Designing a minibinder against a Clostridium FeoC domain protein

The target is the transcriptional regulator HTH-type FeoC domain-containing protein from Clostridium, or possibly one domain of it.

Target sequence: MLSKLLEGLEKALKNYKIKLTDNQIQSLSEILDFYSGGVIPMRTVRRELNLSMDETEDLMIYLETKGILKSAYKVYCPDKSECIREEIYDDVRDIPKAHCDKCDERCIYLKNIIVVFKVV

Starting minibinder: MSKAELLKKLLIIQRLIEVAEEVGTEEQVEAVFDGYQEIMEDVYDNGNTSEETLDELISFIVDIITQ

Co-folded model of the target and the binder:
């Protein structure tokens, strides 16, 4: 599985605007394998590949256009002391607009929505 | 606007909000969230992904936090 993932990454990155080193591509393949089926933290990719945040964002988006990652929307309640719900939605239209009844502040789901990337 | 461009603008907005929360006054942070809420309701409710709308939000946040 890891060798197939690495080959797929090398193929996908052949035409990418930034030439990643063999070590960076290897690290990326290991991160993707570790987070397979789940959310890959951009911070981990940034740190392990030694990229700027801007470069990391561009890379994550590029991998999404190649079908290696899929964007999704993570919703969380800002008052975590009262509400521990964190939910991930594949489509922005699936996000509930109803206010969470556990928050004593107006839980504005729209401001608590962040883009995340899932490993396909 | 392509999906890739949309995702980049959303990530930029997310990053700007994080900066505002870190370095802004309570008044600045409140202003940022009020503007964000107003514009992003249209994006999320109607699928309105116009480049102009998101660029206006980015400029709005930058203006608030760089004053």
């Amino acid at each position: 599985m890891l060798s197939k993932l690495l080959e797929g990454l090398e193929k996908a990155l052949k035409n990418y605007k930034i030439k990643l080193t063999d070590n960076q591509i290897q690290s990326l393949s290991e991160i993707l394998d570790f987070y397979s089926g789940g959310v890959i933290p951009m911070r981990t990719v940034r740190r392990e590949l030694n990229l700027s945040m801007d470069e990391t964002e561009d890379l994550m988006i590029y991998l999404e256009t190649k079908g290696i990652l899929k964007s999704a929307y993570k919703v969380y309640c800002p008052d975590k002391s009262e509400c521990i719900r964190e939910e991930i939605y594949d489509d922005v239209r699936d996000i509930p607009k109803a206010h969470c009844d556990k928050c004593d502040e107006r839980c504005i789901y729209l401001k608590n929505i962040i883009v995340v990337f899932k490993v396909v | 606007m392509s999906k890739a461009e949309l995702l980049k603008k959303l990530l930029i907005i997310q990053r700007l909000i994080e900066v505002a929360e870190e370095v802004g006054t309570e008044e600045q942070v409140e202003a940022v969230f009020d503007g964000y809420q107003e514009i992003m309701e249209d994006v999320y409710d109607n699928g309105n992904t116009s480049e102009e709308t998101l660029d206006e939000l980015i400029s709005f946040i930058v203006d608030i936090i760089t004053q």

All structures and binding effects described here are computed, not measured.

Round 1. L10F with Y44D is predicted to be very harmful, and the starting design stays. The binder's L10, in helix 1, packs against target V115, while Y44, in helix 2, lies on target V92, L110 and I113. The variant has no reliable pose, but replacing a ring with a short acid on that hydrophobic patch is a plausible cost.

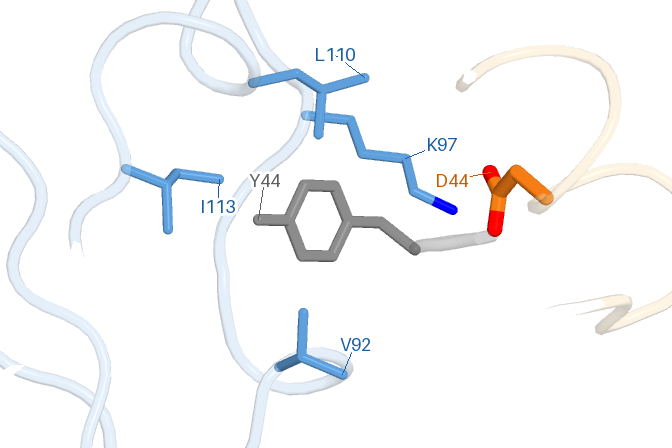
Y44D near target V92, K97, L110 and I113, with the variant laid onto the earlier pose, the old side chain gray, the new one orange and target residues blue. Each close-up shows one of several predicted models, with close polar atoms joined by dashes; a bond that most other predictions lack is treated as absent in the text.

Round 2. With A4L and Y44F, the design is expected to be a much weaker binder, so both are dropped. The binder's A4, in helix 1, only grazes target I61 and T65, and phenylalanine keeps the ring at 44, yet the variant cannot be placed with confidence. The old contacts don't tell us whether the added bulk or the missing hydroxyl is responsible.

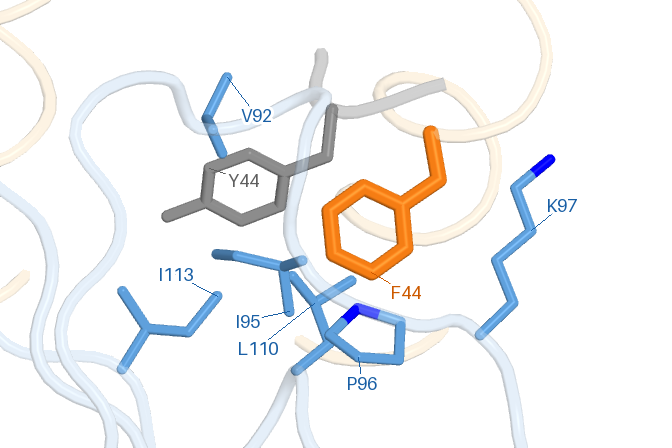
Y44F beside target V92, I95, P96, K97, L110 and I113.

Round 3. L10M and F33M together are predicted to be helpful, giving a new best design so far. The methionines keep their predecessors' partners, target V115 for position 10 and K111 for position 33 in helix 2. The binder's Q14, Q37 and M40 gain packing on target V115, K111 and I113 respectively, while its Y36 loses target L110 and Q37 loses I108. Flexible side chains may let the helices settle differently, though neither mutation can be credited alone.

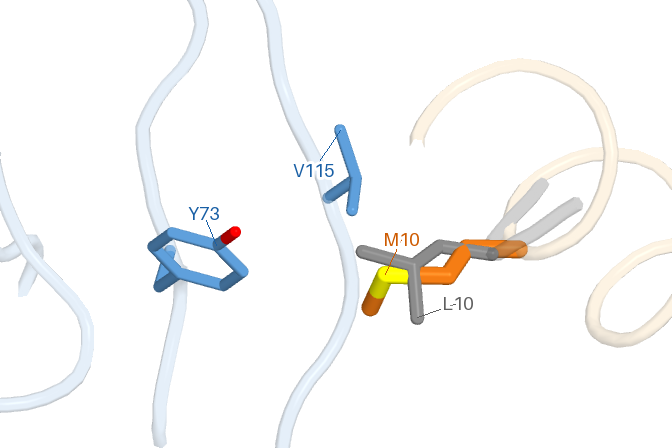
L10M with target Y73 and V115.

Round 4. The pair R15N and E18W, both in helix 1, is predicted to be strongly harmful and is discarded. The binder's R15 packs on target M53 and forms a salt bridge with E57; asparagine keeps only a hydrogen bond to E57. The binder's E18 pairs with target R43, whereas tryptophan finds no steady partner. Losing this charge pairing probably explains the drop.

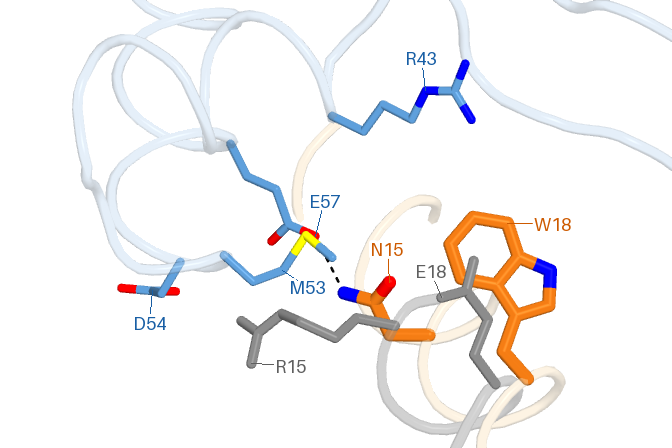
R15N and E18W with target R43, M53, D54 and E57.

Round 5. M40V plus Y44E is expected to make a far weaker binder, and we keep the round 3 design. In helix 2, M40 reaches target L110 and I113, but the shorter valine reaches only I113. Glutamate at 44 still touches target V92, R93 and K97, but gives up the tyrosine's packing on I95 and L110 and its hydrogen bonds to R93 and I95. The basic neighbours offer it no salt bridge in return.

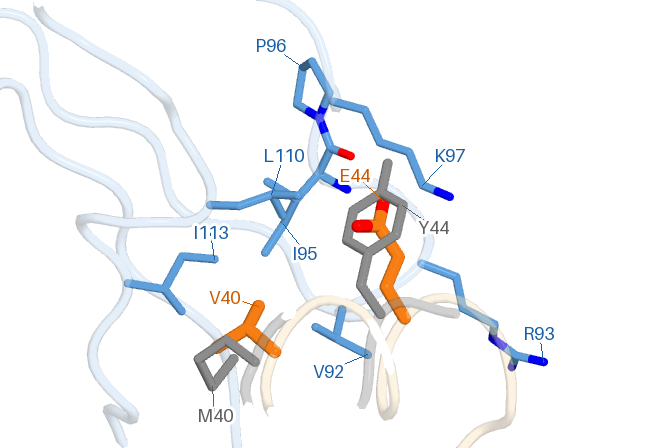
Y44E and M40V with target V92, R93, I95, K97, L110 and I113.

Round 6. D34E and G47K give what is expected to be a weaker binder, and neither is kept. The binder's D34 in helix 2 brushes target K111, and G47, in the following loop, brushes target R93. Neither replacement makes a steady contact. A lysine near an arginine could be unfavorable, but such marginal contacts explain little.

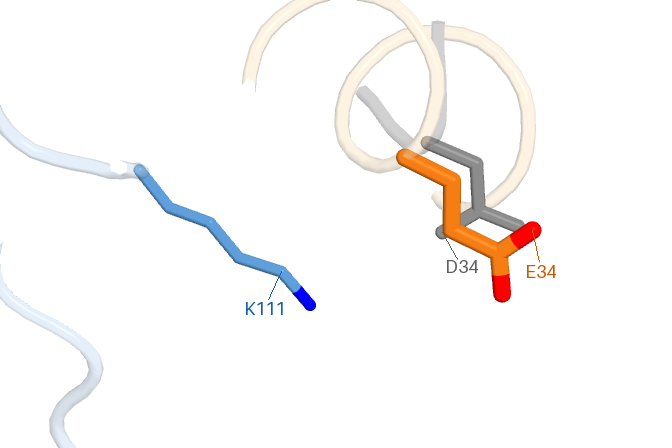
D34E near target K111.

Round 7. Combining K8E with R15L is predicted to be severely harmful, so the best design so far stands. The binder's K8, in helix 1, forms salt bridges with target D54, E57 and D58, bonds to the D54 backbone and packs on I61; R15 also pairs with E57. No dependable pose emerges, plausibly because the mutations strip positive charge from this acidic helix and aim a carboxylate at it.

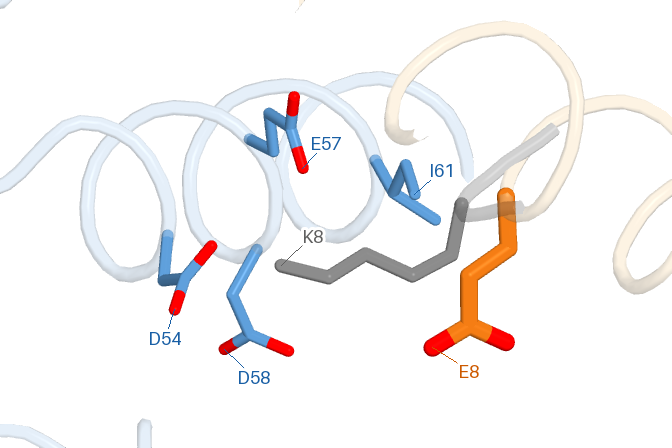
K8E facing target D54, E57, D58 and I61.

Round 8. K3S with L11R is also predicted to be very harmful and is set aside. In helix 1, K3 pairs with target E64, and L11 nestles among target M42, E57, I61, V115 and F117. The variant's placement is uncertain. Serine cannot make the salt bridge, and arginine probably fits poorly in a largely hydrophobic pocket, even with E57 alongside.

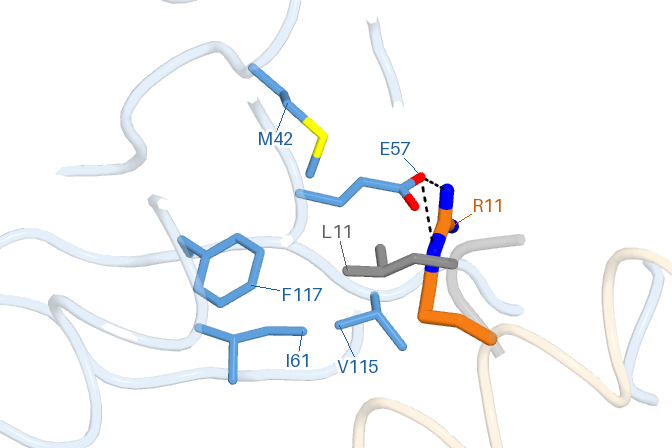
L11R among target M42, E57, I61, V115 and F117.

Round 9. A design carrying M40I and Y44E is expected to be a much weaker binder and goes no further. Isoleucine, like valine, holds target I113 but loses L110. Glutamate now touches only target R93 and K97, leaving V92 as well. Y44E is common to this round and round 5, but both also shorten M40, so the blame cannot be divided.

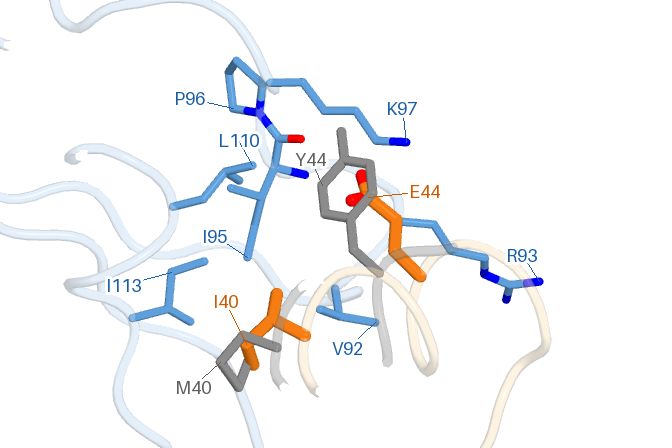
Y44E and M40I with target V92, R93, I95, K97, L110 and I113.

Round 10. Q14N and T53S are expected to yield a stronger binder, which becomes the best design so far. Q14, in helix 1, packs on target I114 and V115 and hydrogen-bonds to the V115 backbone. The shorter asparagine still packs on I114 and bonds to the backbone of both I113 and V115, a good match for an exposed strand edge. The binder's M10 and M40 also gain target Y73 and V92 respectively, though its Y44 loses the bond to target I95. Binder position 53, in helix 3, has no steady contact either way, so N14 is the likelier contributor.

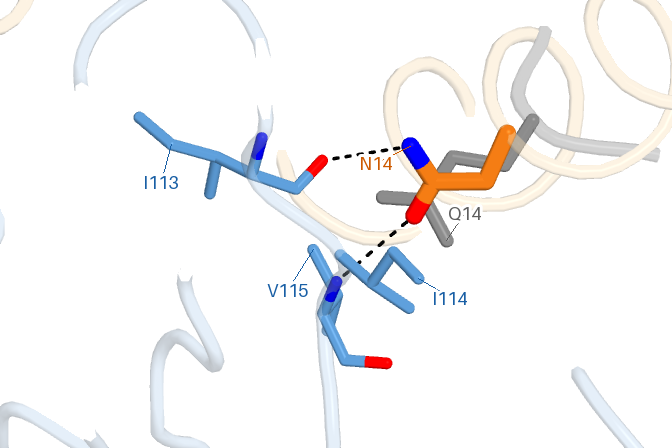
Q14N against target I113, I114 and V115.

Round 11. R15H paired with V43A is predicted to be highly harmful, leaving the round 10 design in place. Histidine, short and mostly neutral, loses the arginine's hold on target M53 and E57. In helix 2, alanine no longer reaches target V92 as V43 does, and the binder's M40 and Y44 come off V92 too. Both helices appear to loosen.

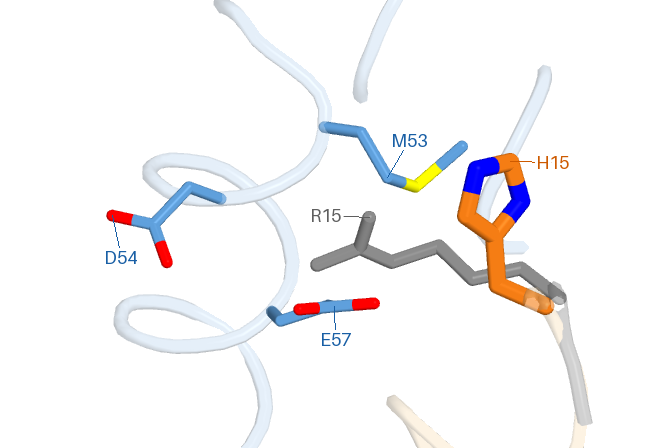
R15H near target M53, D54 and E57.

Round 12. L7R with Y44H is expected to give a far weaker binder and is not retained. In helix 1, L7 packs on target I61, S71 and V115; arginine trades I61 and V115 for a salt bridge with E64 and a hydrogen bond to S71, while the binder's K3 loses its own bridge to E64. Histidine keeps the tyrosine's partners and adds a bond to the target I95 backbone. Lost packing at 7 is a reasonable suspect, but histidine isn't cleared.

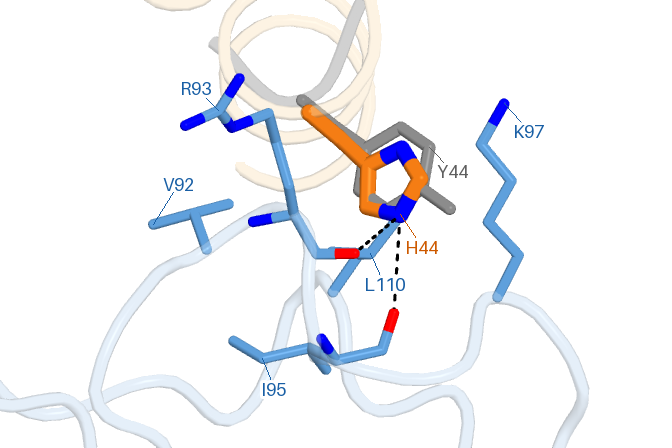
Y44H with target V92, R93, I95, K97 and L110.

Round 13. M10L and D34T are predicted to be helpful, and this becomes the best design so far. The restored leucine keeps target V115 but lets go of Y73. Threonine makes no steady contact, giving up a salt bridge that the binder's D34 has by now formed with target K111. The contacts do not account for the gain, although it shows that the modelled interface can do without methionine at 10.

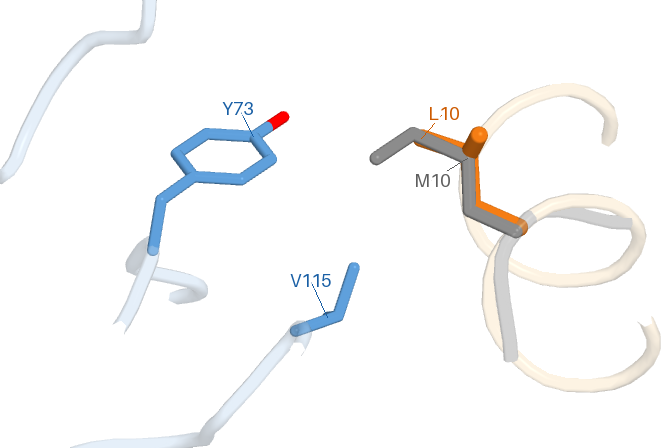
M10L with target Y73 and V115.

Round 14. L11M plus Y36P is predicted to be very harmful, so the round 13 design remains. Methionine keeps all of the leucine's pocket partners. The binder's Y36 packs on target K111 and bonds to the I113 backbone, whereas proline touches only L110, and the binder's N14 loses its bond to target V115. Proline in the middle of helix 2 probably distorts it, though its effect is not isolated.

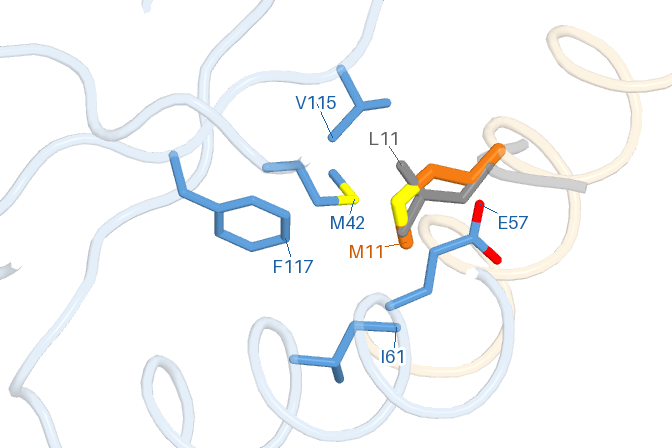
L11M among target M42, E57, I61, V115 and F117.

Round 15. With A4P and L11Y we get what is expected to be a much weaker binder, and both are dropped. No trustworthy pose results. The binder's A4 hardly touches target I61, but proline could alter the start of helix 1. Tyrosine may be too large and polar for the pocket L11 fills beside target M42, I61, V115 and F117.

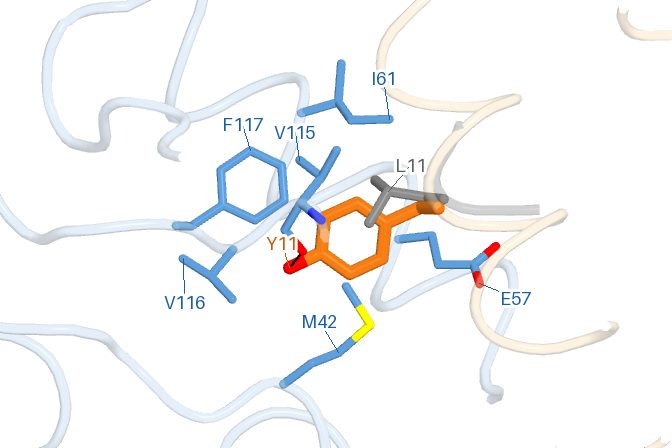
L11Y among target M42, E57, I61, V115, V116 and F117.

Round 16. R15Q and V43K are predicted to be strongly harmful and are not carried forward. Here too the variant finds no convincing pose. Glutamine cannot replace the arginine's salt bridge to target E57, and lysine brings a charge to a position that packs against target V92. Either could be costly.

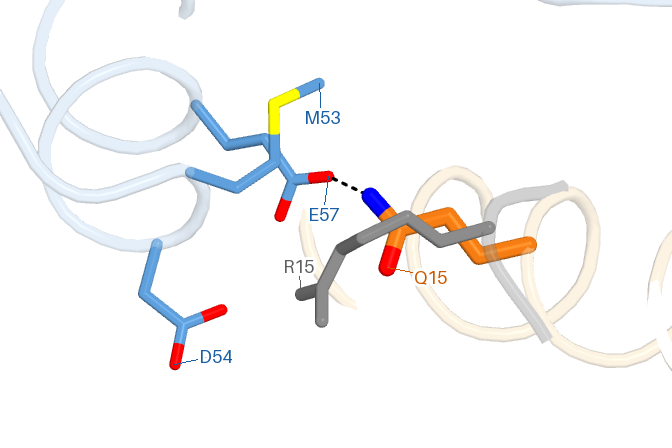
R15Q near target M53, D54 and E57.

Round 17. V43Q with D45W is expected to be a far weaker binder than the best design so far, which stays. Glutamine loses target V92. At 45, in helix 2, tryptophan packs on target K97 and Y109 but sacrifices the aspartate's salt bridge to K97. The binder's M40 also leaves target V92 and I113, and its Y44 leaves R93, so the new packing apparently fails to offset the losses.

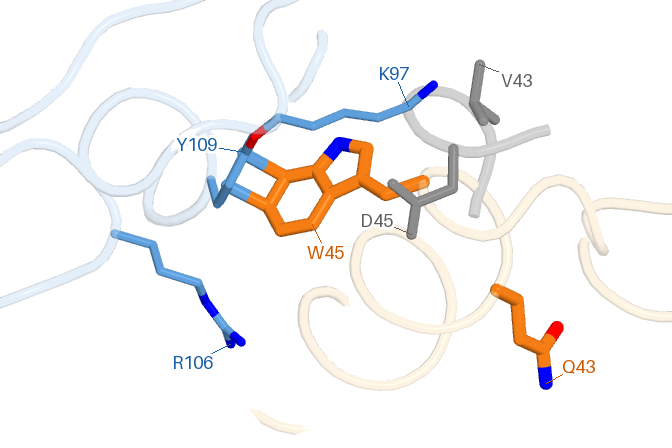
D45W and V43Q with target K97, R106 and Y109, the old binder laid onto the new pose.

Round 18. R15M together with Y36M is predicted to be very harmful and is discarded. Methionine at 15 still packs on target M53 but loses E57. At 36 it only skims target L110, K111 and I113, without the tyrosine's hydrogen bond to the I113 backbone. Both swaps remove a polar group, and hydrophobic contact alone seems a poor substitute.

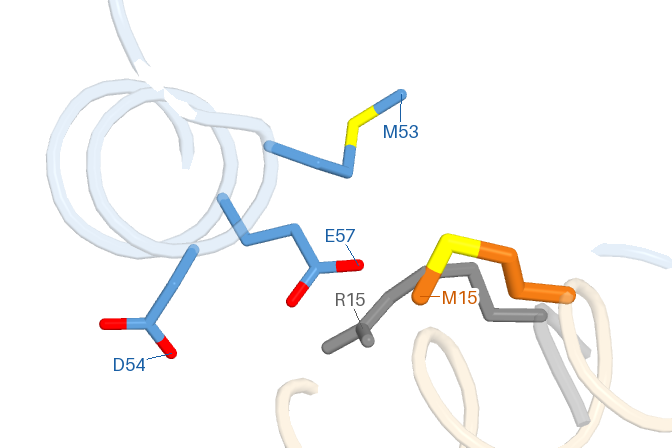
R15M near target M53, D54 and E57.

The overall best is the round 13 design, which differs from the start by Q14N, F33M, D34T and T53S. Its interface is modelled with confidence, and it is expected to be a much stronger binder than the starting design.

Final sequence: MSKAELLKKLLIINRLIEVAEEVGTEEQVEAVMTGYQEIMEDVYDNGNTSEESLDELISFIVDIITQ

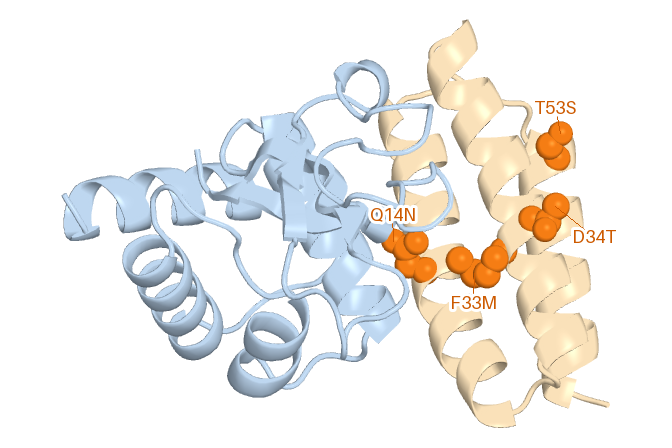
The final complex, with the target pale blue, the binder pale orange and side chains that differ from the start as orange spheres.

What does this target want? Mutations came in pairs, so individual preferences are inferences. On binder helix 1, the predictions favor K3, K8 and R15 facing the target's acidic helix from D54 to E64, with E18 opposite target R43. They favor leucine at 7 and 11 against the hydrophobic surface around target I61, V115 and F117, leucine or methionine at 10, and asparagine at 14 to bond with the target backbone at I113 and V115.

On helix 2, they favor M33 and Q37 against target K111, Y36 bonding to the target I113 backbone, M40, V43 and Y44 clustered on target V92, and D45 paired with target K97. A salt bridge from binder position 34 appears dispensable.

The predictions argue against removing positive charge from the binder's 3, 8 and 15, putting charged or bulky residues at 7 and 11, shortening M40, or introducing proline into the contacting helices. Every variant that replaces the binder's L11, R15, V43 or Y44 is predicted to bind far more weakly, even with conservative substitutions, so those are the first residues to preserve.